User: What is the target, and where does the binder sit on it?

Reply: It is a TlpA family protein disulfide reductase from Gammaproteobacteria. The site is a largely hydrophobic patch made mostly of loops. All structures and outcomes here are predictions from a modelled interface, not measurements.

User: Here is the target: MKRCFLILAWVVLVGCERPVFEVVGGSGFSDSDLKDRWLVINYWATWCGPCITEIPEFNEIHHNPRSDLIVLGVNFDAPSERSTQQADLEKMKIEFPVVIQDPAVRFGYDVPSVLPTTVIVRPDGTIAAQLVGPQTKASVMQVIGAPLVSG

And the starting minibinder, 67 residues long: QLPKVSLDEFAKDEDLQREYAQYFAYQYQLTQGYPLSDEELYEQAYSMARNNPEKFLELLEKLEAAQ

How do they meet?

Reply: On the binder's third helix, Q44, S47, M48 and N51 gather around target W47. Binder M48, K55 and L59 cover target F76, and binder N52 hydrogen-bonds to target D77. Binder F24, Y28, Y34 and Q44 surround target V114, with the latter two also hydrogen-bonding to the target's L115 backbone. A binder loop lays Y34 and P35 against target V132, and L36 against target P50 and P134.

User: What happens when the first trial mutates the binder with F24Y and N52H?

Reply: The modelled interface is about as good as before, so the start remains the running best. Position 24 trades packing against target V114 for a hydrogen bond to the target's S113 backbone. H52 keeps the bond to target D77, adding packing and a backbone bond there, yet the pair brings no net benefit.

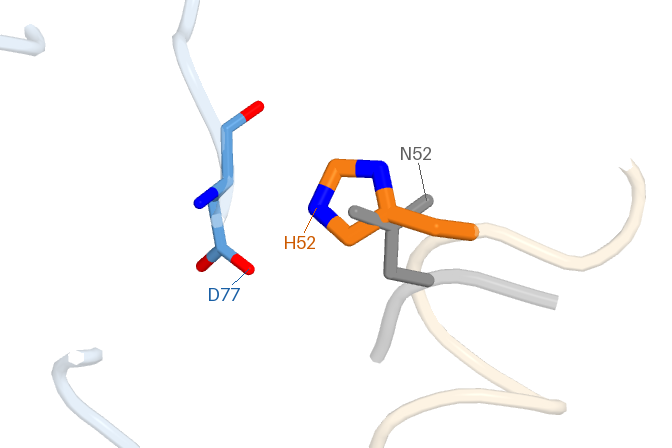
N52H beside target D77, with the old side chain gray, the new one orange and target residues blue. In every panel, a dashed line is a polar contact in that particular model; only those that persist from model to model count as bonds in the text.

User: And M48S with N51I?

Reply: That is a large predicted loss. The variant cannot be placed reliably, so its contacts are unknown. Serine is probably too short to bridge target W47 and F76 as M48 does, but isoleucine may share the blame.

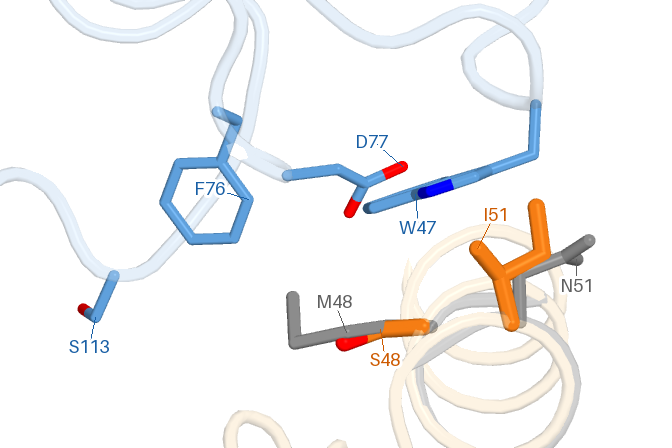
M48S and N51I laid onto the earlier design's pose, near target W47, F76, D77 and S113.

User: What does L41I do?

Reply: The modelled interaction gets weaker. This third-helix position goes from grazing target V114 to resting against it, so the contacts don't explain the loss. Possibly the beta-branched isoleucine suits the helix less well.

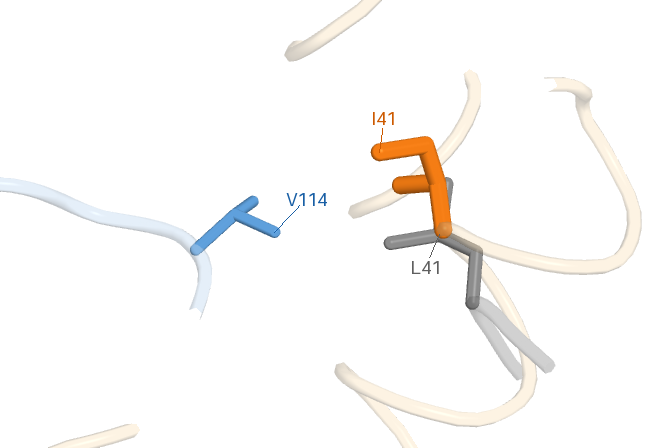
L41I beside target V114.

User: How about P35T with N51W?

Reply: The calculation strongly disfavors them, and no dependable binding arrangement emerges. Losing proline may loosen the loop at target V132, or tryptophan may crowd target W47; this trial cannot separate the two.

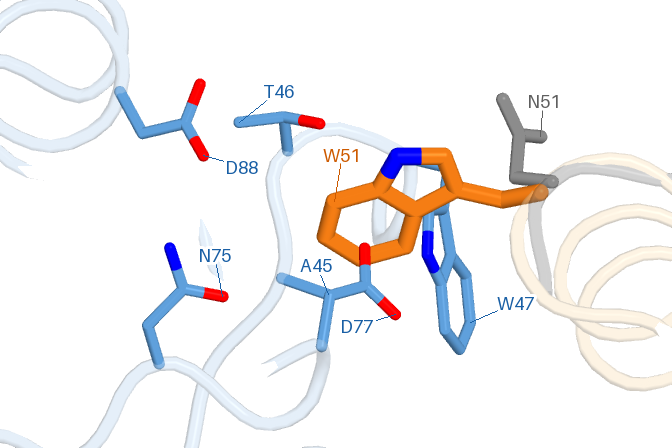
N51W laid onto the earlier design's pose, near target T46, W47, N75 and D77.

User: And N51H alone?

Reply: The modelled interface improves, and this becomes the running best. Both side chains lie against target W47. Histidine's flat ring plausibly offers the indole a broader surface while staying compact and polar.

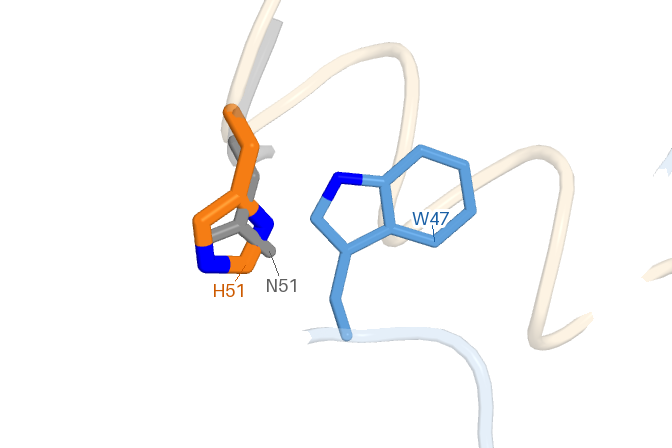
N51H beside target W47.

User: From there, what about P35F with H51L?

Reply: This variant is far less likely to bind, by the model, and its placement is uncertain. It replaces both the rigid proline at target V132 and the ring at target W47, and either change could be responsible.

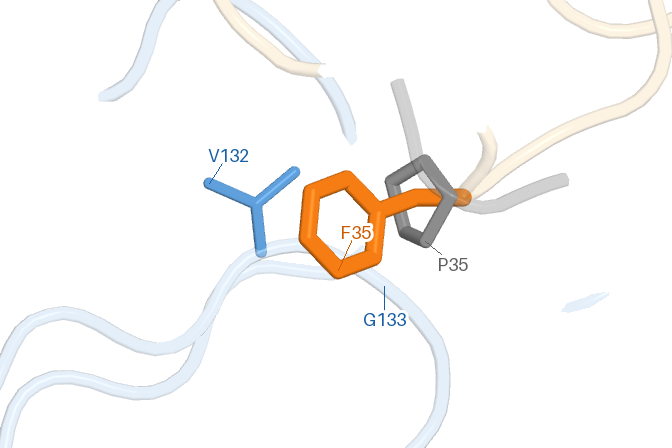
P35F near target V132 and G133.

User: What comes of Q44F with S47Q?

Reply: They give a predicted gain and join H51 in the running best. Binder F44 still touches target W47, V114 and L115, though it gives up glutamine's hydrogen bond to the L115 backbone. Binder Q47, like the serine, leans on target W47. An aromatic ring may suit this hydrophobic patch, and the longer glutamine may cover more of the indole, but neither earns the credit alone.

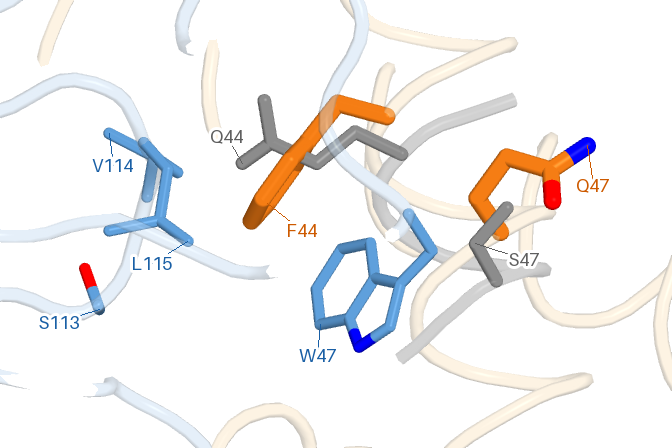
Q44F and S47Q with target W47, S113, V114 and L115.

User: How does L7D fare?

Reply: It is disfavored by the calculation. Neither residue makes lasting contact with the target, so the cause is presumably indirect. A charge replacing leucine in the first helix could unsettle the binder's own fold.

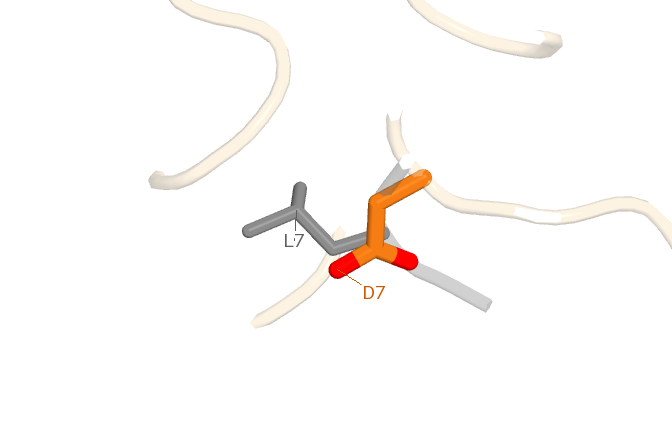
L7D, with no target residue close enough to draw.

User: And Y28L?

Reply: The prediction hardly moves, and the running best keeps Y28. Leucine loses tyrosine's packing against target V114 and only brushes target S113, while binder N52 picks up packing against target D77. Either the tyrosine contact is dispensable or that gain offsets it.

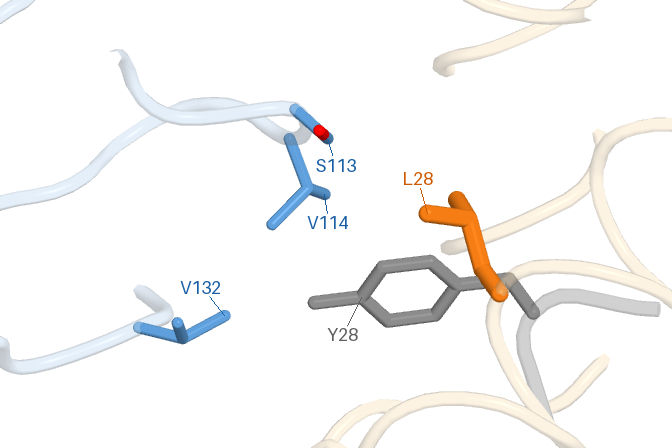
Y28L near target S113, V114 and V132.

User: What about N52K with K55L?

Reply: The modelled interface deteriorates sharply. K52 lies against target D77 and bonds to its backbone in place of asparagine's original hydrogen bond, while L55 still meets target F76. Such modest contact changes don't readily explain so large a loss.

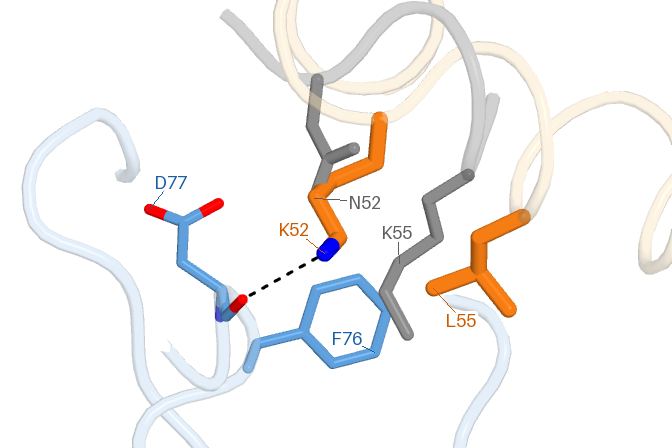
N52K and K55L with target F76 and D77.

User: What does F44W do?

Reply: It brings a large predicted loss, with no trustworthy placement. Phenylalanine fits among target W47, V114 and L115, and the larger indole probably exceeds the room there.

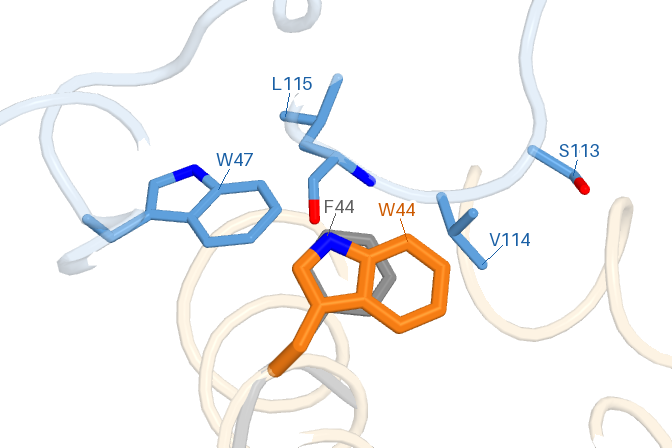
F44W laid onto the earlier design's pose, near target W47, S113, V114 and L115.

User: And H51F with L59I?

Reply: The calculation finds little difference, so neither is carried forward. F51 stays against target W47, and I59 keeps leucine's contacts with target F76 and S113. This suggests that a single aromatic ring of either kind serves at binder position 51.

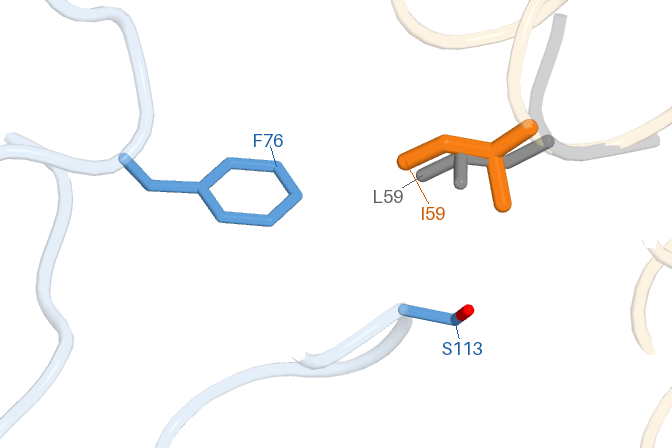
L59I beside target F76 and S113.

User: How does K55Y turn out?

Reply: The modelled interaction gets much weaker, and the binder finds no convincing position. Lysine probably meets target F76 through its flexible hydrocarbon stem, leaving its charge in water, which a rigid tyrosine cannot imitate. The earlier pair containing K55L also removes that charge.

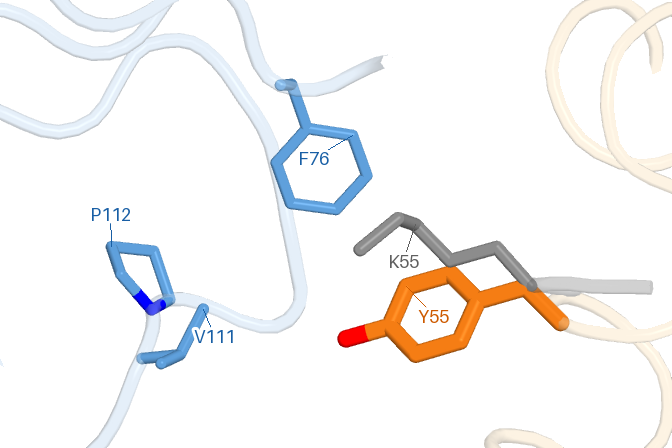
K55Y near target F76, V111 and P112.

User: What about L36W?

Reply: By the model, it is less likely to bind. In the running best, L36 rests on target P134, whereas tryptophan contacts target P116 and G133 instead. The bulkier side chain seems to exchange a good fit for a poorer one.

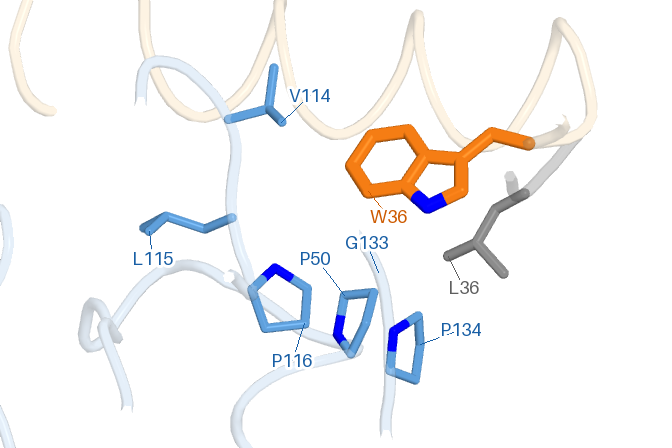
L36W near target P50, P116, G133 and P134.

User: And L36M with F44N?

Reply: The pair is heavily disfavored by the calculation. M36 keeps target P134 and adds target P50. N44 keeps target V114 and L115 and restores the backbone hydrogen bond, but loses target W47. Either that lost packing or methionine's flexibility could contribute.

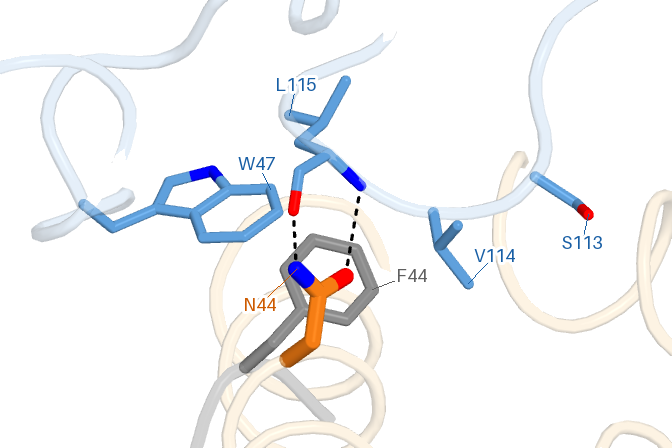
F44N with target W47, S113, V114 and L115.

User: What if F44N comes with L59I?

Reply: The modelled interface holds about level, and the running best stays. N44 again trades target W47 for the bond to the target's L115 backbone, and I59 still touches target F76 and S113. Losing the ring at 44 therefore need not be costly. That casts suspicion on L36M in the previous trial, although the effect of F44N may depend on its partner.

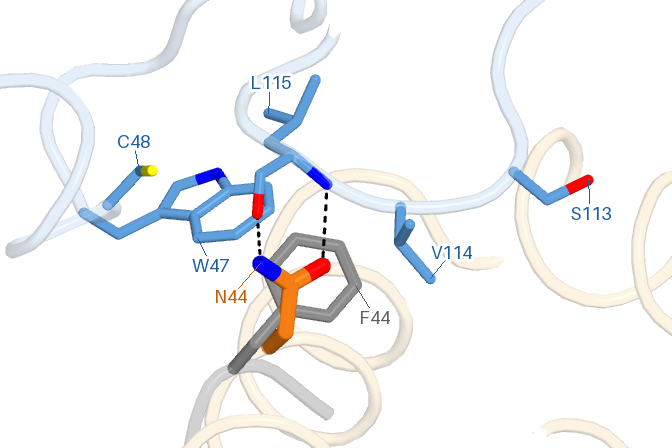
F44N with target W47, C48, S113, V114 and L115.

User: Which design is best overall?

Reply: The one carrying Q44F, S47Q and N51H, a large predicted gain over the start with a confidently modelled interface: QLPKVSLDEFAKDEDLQREYAQYFAYQYQLTQGYPLSDEELYEFAYQMARHNPEKFLELLEKLEAAQ

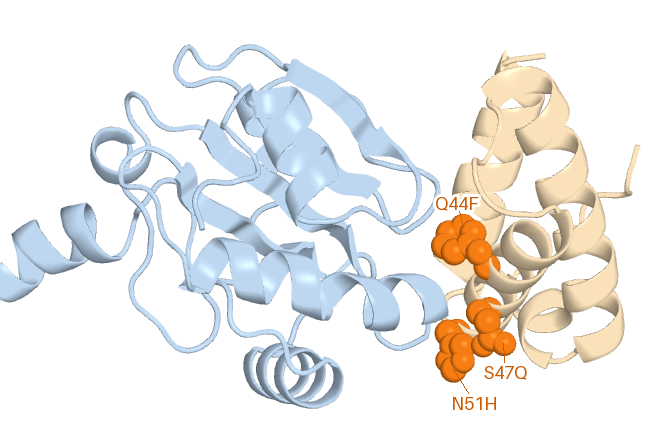
The final complex, with the target pale blue, the binder pale orange and the side chains of Q44F, S47Q and N51H as orange spheres.

User: So what does this target want from a binder?

Reply: The predictions favor close packing around target W47, which all three retained mutations touch. On the binder, that means a compact ring at 51, methionine at 48 reaching across to target F76, and F44 paired with Q47. Asparagine at 44, bonding to the target's L115 backbone, can also serve in at least one combination.

Around that center, the favored design keeps binder F24, Y28 and Y34 on target V114, though Y28 appears replaceable, and binder P35 and L36 on target V132 and P134. Binder N52 supplies a hydrogen bond to target D77, while K55 and an aliphatic residue at 59 cover target F76.

The calculation disfavors tryptophan at binder positions 36 and 44, tyrosine at 55, isoleucine at 41 and aspartate at 7, even though that last position lies off the interface. Replacing P35, shortening M48, or putting leucine, isoleucine or tryptophan at 51 also looks risky, as do N52K, K55L and L36M, but that evidence comes only from paired mutations.